# Designing a nanobody against a RiboL-PSP-HEPN protein

The target is a RiboL-PSP-HEPN domain-containing protein from Actinomycetes, possibly just one domain of it. The site combines helical surfaces with adjoining loops.

Target sequence: MTSRGRAEVARRKQRLTSLFKTIDGADLSGELISHYSRYLCILTSGFVEQSVKELVTEYCRKRSSEPIQRYVGSQLKKLRNIDSEKLKQLIESFSVEWWREISEKYPDQLESIGSIATVRNNVSHGGDTGITMSTMLQYFNDACILMDKLSEVFDPE

Starting binder, a 119-residue nanobody: QVQLVESGGGLVQAGGSLRLSCGASGTTLKVFIMGWYRQASGKQRELVASIGLMGTTKYADSVKGRFTISRDNAKNTVYLQMNSLKPEDTAVYYCKAILYRGGRRYDYWGQGTQVTVSS

The predicted pose of the binder on its target:
Amino acid sequence: MTSRGRAEVARRKQRLTSLFKTIDGADLSGELISHYSRYLCILTSGFVEQSVKELVTEYCRKRSSEPIQRYVGSQLKKLRNIDSEKLKQLIESFSVEWWREISEKYPDQLESIGSIATVRNNVSHGGDTGITMSTMLQYFNDACILMDKLSEVFDPE
Amino acid sequence: QVQLVESGGGLVQAGGSLRLSCGASGTTLKVFIMGWYRQASGKQRELVASIGLMGTTKYADSVKGRFTISRDNAKNTVYLQMNSLKPEDTAVYYCKAILYRGGRRYDYWGQGTQVTVSS
Repeated sequence: MTSRGRAEVARRKQRLTSLFKTIDGADLSGELISHYSRYLCILTSGFVEQSVKELVTEYCRKRSSEPIQRYVGSQLKKLRNIDSEKLKQLIESFSVEWWREISEKYPDQLESIGSIATVRNNVSHGGDTGITMSTMLQYFNDACILMDKLSEVFDPE
Repeated sequence: QVQLVESGGGLVQAGGSLRLSCGASGTTLKVFIMGWYRQASGKQRELVASIGLMGTTKYADSVKGRFTISRDNAKNTVYLQMNSLKPEDTAVYYCKAILYRGGRRYDYWGQGTQVTVSS
């Protein structure tokens, strides 16, 4: 039986991968690629946020009562623009050992999550981040790796 | 300084095959969009095939199904496998690299390699 949380992460990953491929190799000006790269950063930040929320929601759905699920849902609504510190606080609230393993094995991925959040903040304030398409692709790949790990943690098969 | 060097051109009979290679010095091609262009005598240079950062490929209609572009980032090389060659494929073939950095686009060209397809 395919886990609901894993399936949702995979579906969101596939949608965003498709969008990256749509622009890959397009004959565009530097200005347009730069704008599109910033847009992709915002979508990647949303991918991380929604994936984390869906995985935690599924974890609680399988393991807790409906009132606890409602409370957790209300707490997840407050979680926005996830960076590595917010992810640490969330994961440690479940298990210090889970965070220790993730932080030891996935430091580059956590750094990329932080970078995504920083770029999103700069774009939201009208800033020019200078982010390149190749850097954005690296951040997306790192986010995918980390979300796959979190899928194993929160929605094991 | 980015320098692109093509190789593998030559004379071949119609129906034959050639494999072009494009190597680079001074940079790693991993972050570049790569392409092959060709220019027949007296004609404008035209896109033959391109390959993006994720491996997304695009082909001119005239070469689809016959030509295959590929890249090997470990060897810092891009290839064009040309099968079922026709006299119309006779041209100078150029490697092109596109870099997007700092909101700007930088295009780099190789010197070209001649491909001649005899009937």

Numbering runs sequentially along each chain, not by an antibody scheme. Initially, the binder's CDR1 touches target G25 and S134, CDR2 gathers around target D24, and CDR3 meets the target's D27–I33 stretch.

All structures and binding effects here are a prediction model's plausible guesses, not measurements. Each round makes binder substitutions in the reference, the best design so far.

## Round 1: G102P

Problem: What does proline do in place of this CDR3 glycine?

Solution: It is expected to enhance affinity, and joins the reference. Glycine has no stable contact, whereas proline rests on target G130 and T132, and binder G103 gains a backbone hydrogen bond to target S34. The ring probably both adds contact and steadies the loop.

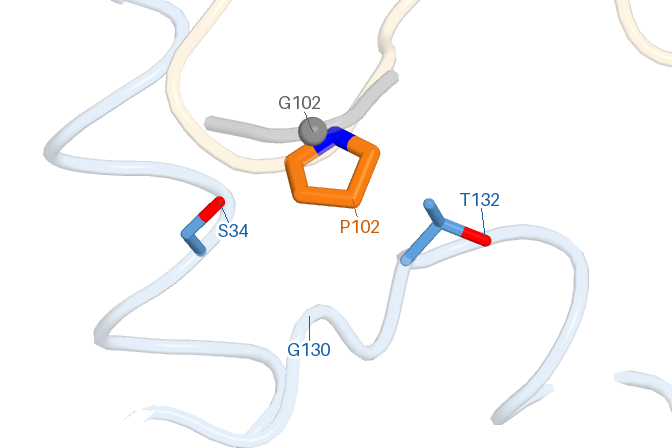
G102P near target S34, G130 and T132, with the old side chain gray, the new one orange and target residues blue. These views use one predicted model apiece and draw its polar contacts as dashes; the description keeps to bonds found in a majority of the models.

## Round 2: G52K

Problem: How does lysine fare at this CDR2 glycine?

Solution: Predicted binding is much weaker. Glycine only grazes target D24 and G25. Lysine forms a salt bridge with D24, but the nanobody docks differently, suggesting that the original arrangement lacks room for it.

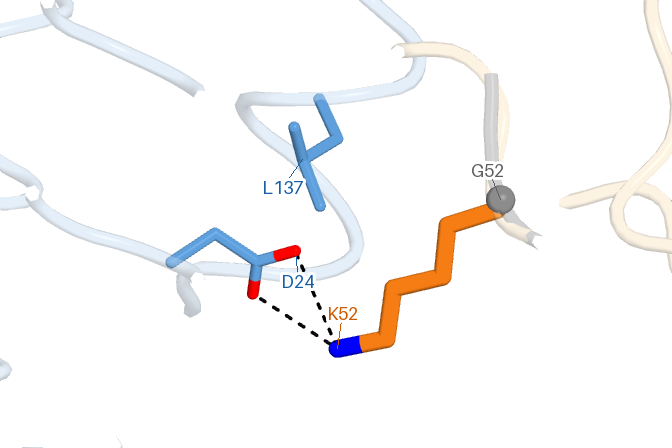
G52K near target D24 and L137, with the old binder overlaid on the new pose.

## Round 3: L53F

Problem: What happens when this CDR2 leucine becomes aromatic?

Solution: The variant is inferior by the score. Both residues make a backbone hydrogen bond to target D24 and lie against target M133 and S134, so the contacts leave the decline unexplained.

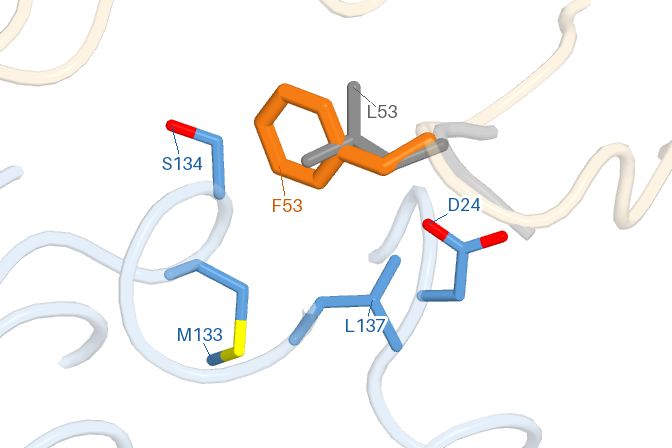
L53F near target D24, M133, S134 and L137.

## Round 4: P102A

Problem: How does alanine compare with the CDR3 proline?

Solution: It is expected to reduce affinity. Packing against target G130 and T132 fades, and binder G103 loses its bond to target S34. Replacing glycine is apparently not enough: the ring itself seems to matter.

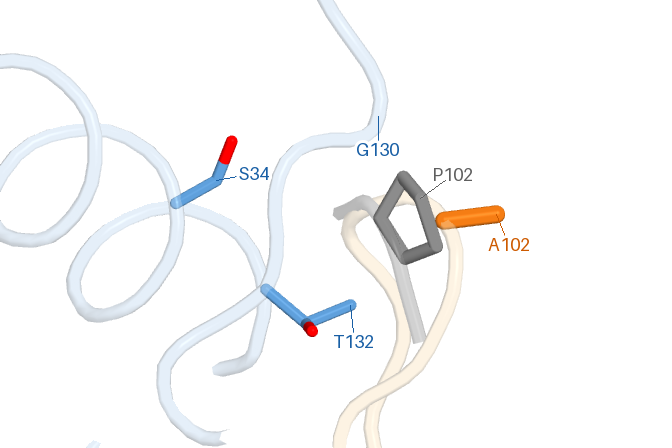
P102A near target S34, G130 and T132.

## Round 5: I33K

Problem: What follows from a positive charge at this CDR1 isoleucine?

Solution: Predicted binding is stronger, and I33K is carried forward. Isoleucine leans on target G25; lysine instead hydrogen-bonds to the backbone of target A26, while binder T56 and K58 settle against G25. Exposed loop backbone plausibly suits a hydrogen-bond donor better than a hydrocarbon.

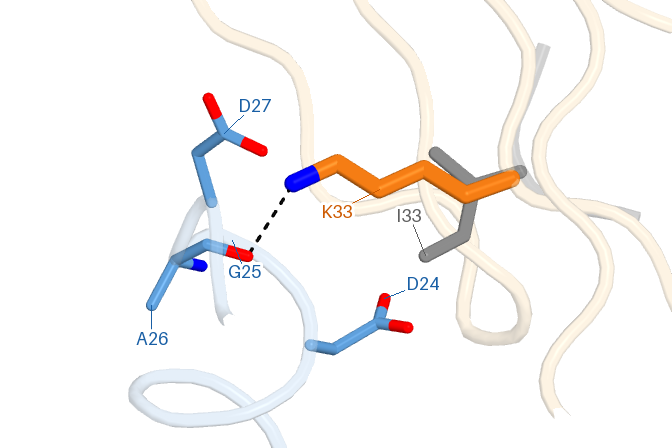
I33K near target D24, G25, A26 and D27.

## Round 6: R105K

Problem: How does lysine compare with arginine here in CDR3?

Solution: Lysine is inferior by the score. The salt bridge to target D27 survives, but the hydrogen bond to target L28's backbone goes, as does binder Y100's packing on L28. Arginine's branched tip can probably serve two partners where lysine serves one.

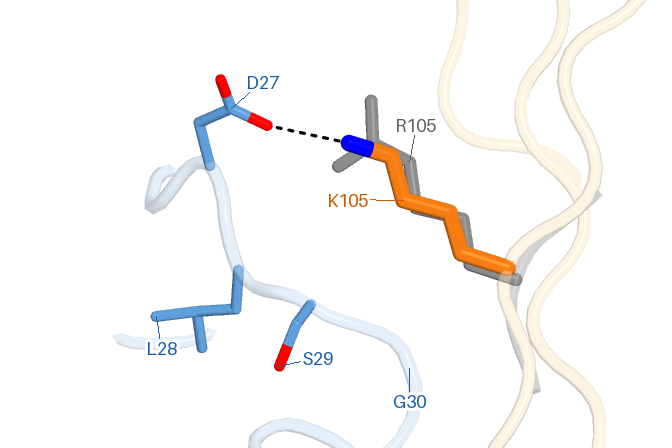
R105K near target D27, L28, S29 and G30.

## Round 7: K58N

Problem: What does a shorter, neutral residue do at this CDR2 position?

Solution: Predicted binding is about the same, so the reference stands. Asparagine gives up lysine's packing on target G25 but still hydrogen-bonds to its backbone, suggesting that the charge is dispensable.

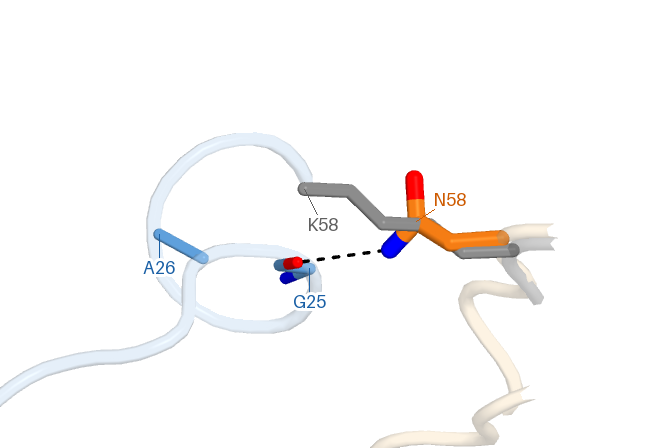
K58N near target G25 and A26.

## Round 8: V31R/G55A

Problem: How do arginine in CDR1 and alanine in CDR2 fare together?

Solution: The pair is level by the score and is not kept. Arginine only brushes target S134, where valine packs, and alanine, like glycine, scarcely reaches target D24.

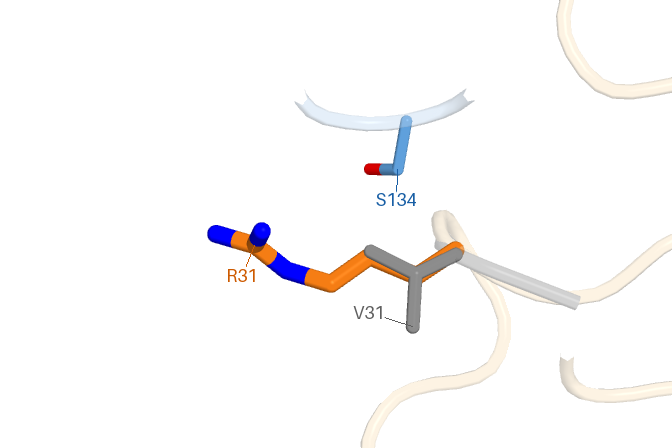
V31R near target S134.

## Round 9: G55D

Problem: What does a negative charge do at this CDR2 glycine?

Solution: It is expected to leave affinity essentially unchanged, and is set aside. Aspartate stays on the fringe of target D24, as glycine does. Binder T56 loses its backbone hydrogen bond to D24 at no evident cost.

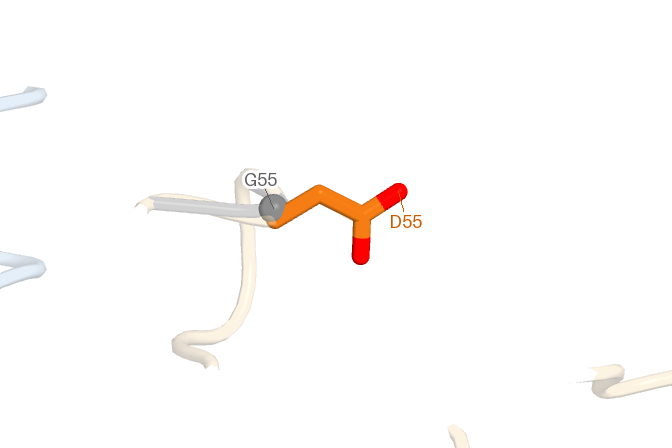
G55D, with no target residue close enough to draw.

## Round 10: G103L

Problem: What comes of leucine at this CDR3 glycine?

Solution: Predicted binding is similar, and the reference stays. Leucine retains the backbone hydrogen bond to target S34, but its side chain finds no partner.

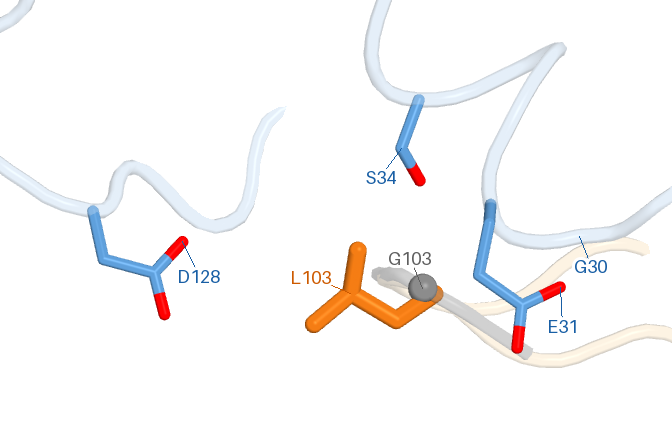
G103L near target G30, E31, S34 and D128.

## Round 11: G103Q

Problem: How does polar glutamine fare at the same position?

Solution: It ties with the reference by the score and is not adopted. Again the only contact is the backbone bond to target S34, which needs no side chain.

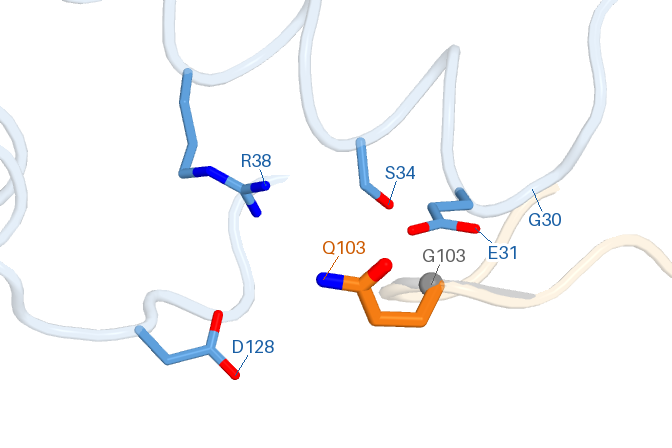
G103Q near target G30, E31, S34, R38 and D128.

## Round 12: I98T/G103D

Problem: What do threonine and aspartate do together in CDR3?

Solution: They are expected to reduce affinity. Position 98 loses its faint touch on target D27, and position 103 trades its bond to target S34 for a negative charge near target D128. Binder Y100 and P102 also slip off target G30 and T132, respectively. Repulsion is plausible, but neither substitution is tested alone.

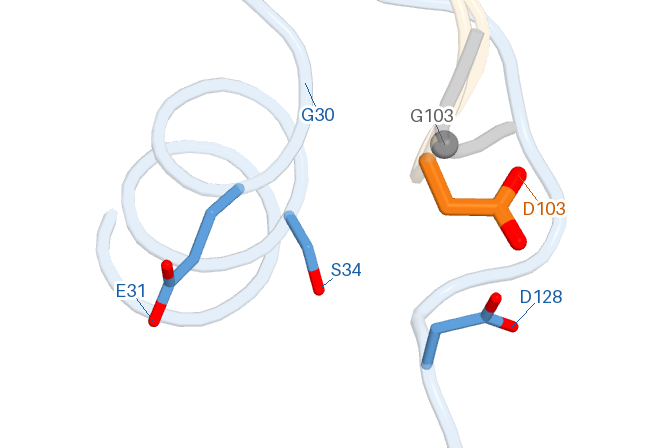
G103D near target G30, E31, S34 and D128.

## Round 13: M54N

Problem: What happens when this CDR2 methionine becomes small and polar?

Solution: Predicted binding is weaker. Methionine spans target F20, K21, D24 and L137; asparagine keeps only the L137 contact and the backbone bond to D24. Binder V31 and L53 lose packing on target S134 and L137, respectively. This largely nonpolar patch seems to need a long, hydrophobic side chain.

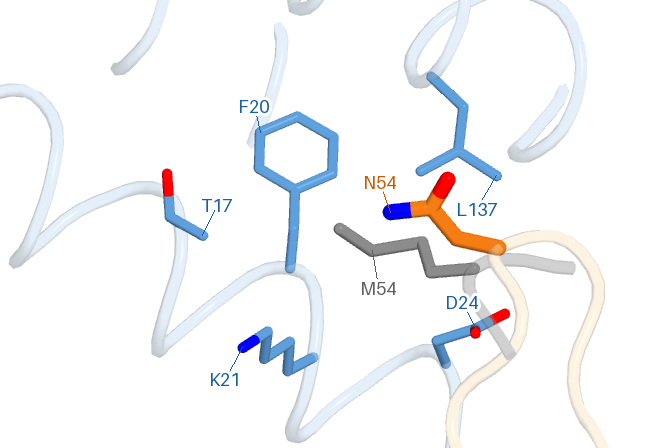
M54N near target T17, F20, K21, D24 and L137.

## Round 14: K58N/G103W

Problem: How does asparagine in CDR2 combine with tryptophan in CDR3?

Solution: The pair is superior by the score, and both enter the reference. Tryptophan keeps the backbone bond to target S34, spreads over target S34, H35, R38 and G130, and hydrogen-bonds to target D128's backbone. N58 still bonds to target G25, while binder L53 leaves target M133. Since K58N alone makes little difference, the gain probably comes from tryptophan, whose broad ring reaches surface that leucine and glutamine miss.

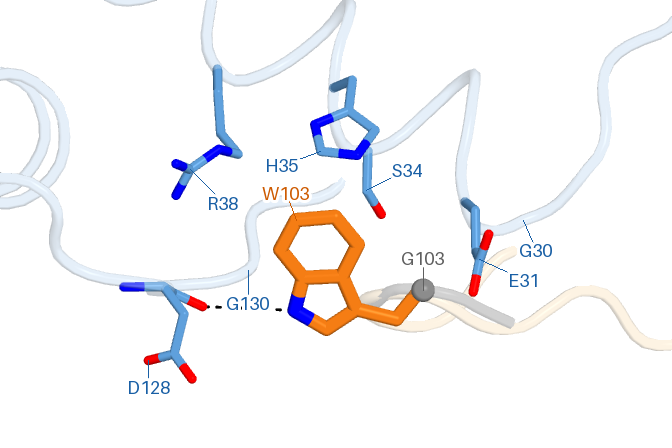
G103W near target G30, E31, S34, H35, R38, D128 and G130.

## Round 15: Y100F

Problem: What does removing this CDR3 tyrosine's hydroxyl do?

Solution: Predicted binding hardly changes, and tyrosine stays. Phenylalanine loses both the hydrogen bond and the packing with target L28 but still covers target G30 and I33. The ring seems to matter more than the hydroxyl.

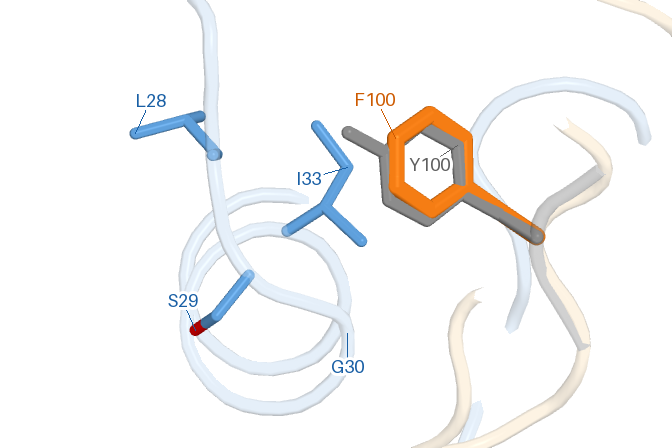
Y100F near target L28, S29, G30 and I33.

## Round 16: G52D/I98F

Problem: How do aspartate in CDR2 and phenylalanine in CDR3 fare together?

Solution: They are expected to reduce affinity sharply. The original residues only skim target D24 and D27, respectively, and the variant has no reliable docked structure to interpret. Crowding at 52 would fit the G52K result, though I98F may contribute.

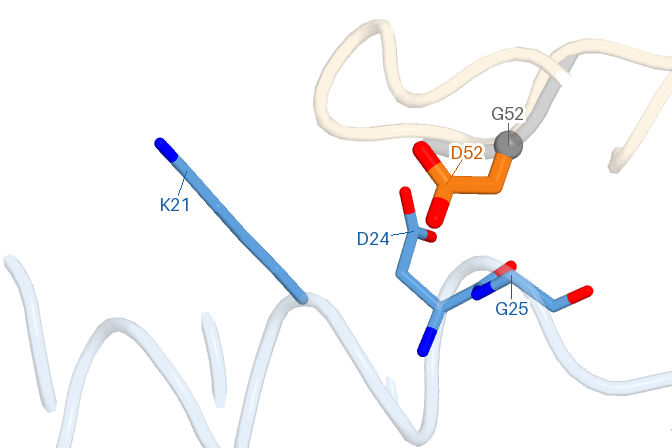
G52D near target K21, D24 and G25, with the variant overlaid on the earlier design's pose.

## Round 17: P102W/W103S

Problem: What if tryptophan moves back one place in CDR3, with serine following it?

Solution: The variant is inferior by the score. W102 lies on target D128, T129 and G130, rather than proline's G130 and T132. S103 makes only a backbone-to-backbone bond with target E31, abandoning tryptophan's broad footprint. Either loss could be responsible.

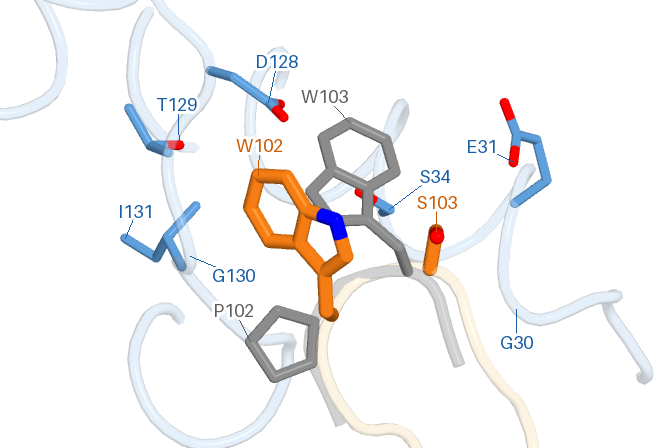
P102W/W103S near target G30, E31, S34, D128, T129, G130 and I131.

## Round 18: Y100P/P102G

Problem: What if the CDR3 proline moves to position 100, leaving glycine behind?

Solution: Predicted binding is far weaker. P100 touches target I33 and M133 but loses L28 and G30, and G102 swaps proline's packing for a backbone bond to target I131. Binder W103 loses both hydrogen bonds, and binder L53 shifts from target L137 to M133. The loop probably rearranges, though the two effects cannot be separated.

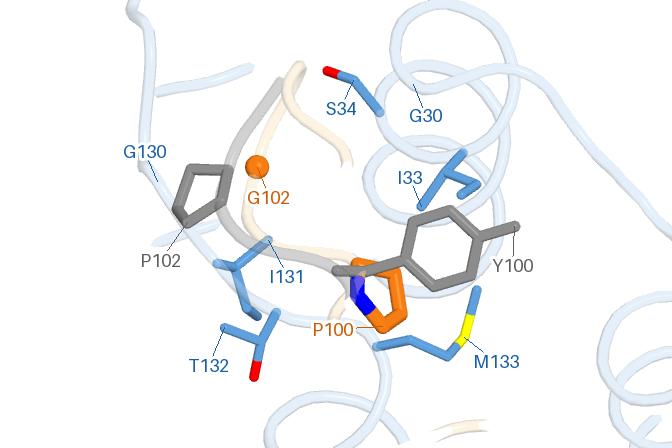
Y100P/P102G near target G30, I33, S34, G130, I131, T132 and M133.

## The resulting design

The best design, from round 14, carries I33K/K58N/G102P/G103W. Its predicted binding is far stronger than the starting nanobody's, and its interface is modelled with confidence.

Final sequence: QVQLVESGGGLVQAGGSLRLSCGASGTTLKVFKMGWYRQASGKQRELVASIGLMGTTNYADSVKGRFTISRDNAKNTVYLQMNSLKPEDTAVYYCKAILYRPWRRYDYWGQGTQVTVSS

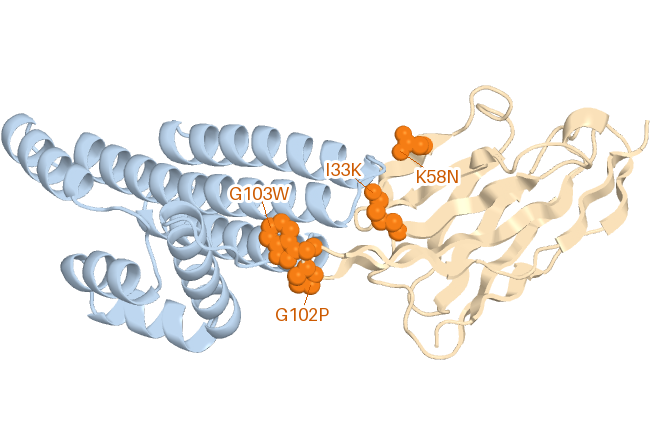
The final complex, with the target pale blue, the binder pale orange and side chains that differ from the start as orange spheres.

## What this target wants

In CDR3, the predictions favor an aromatic ring at 100 over target G30 and I33, proline at 102 against target G130 and T132, tryptophan at 103 across target S34, H35 and R38, and arginine at 105 to engage both target D27 and L28.

In CDR2, they favor glycine at 52, leucine over phenylalanine at 53, and methionine at 54 on the target's F20–L137 patch, with binder residues 53, 54 and 56 hydrogen-bonding to target D24. In CDR1, lysine at 33 suits target A26's backbone. Binder positions 55 and 58 appear tolerant.

The predictions argue against large or charged residues at 52, a short polar residue at 54 and displacing the CDR3 proline. Less certainly, they disfavor a negative charge at 103, beside target D128.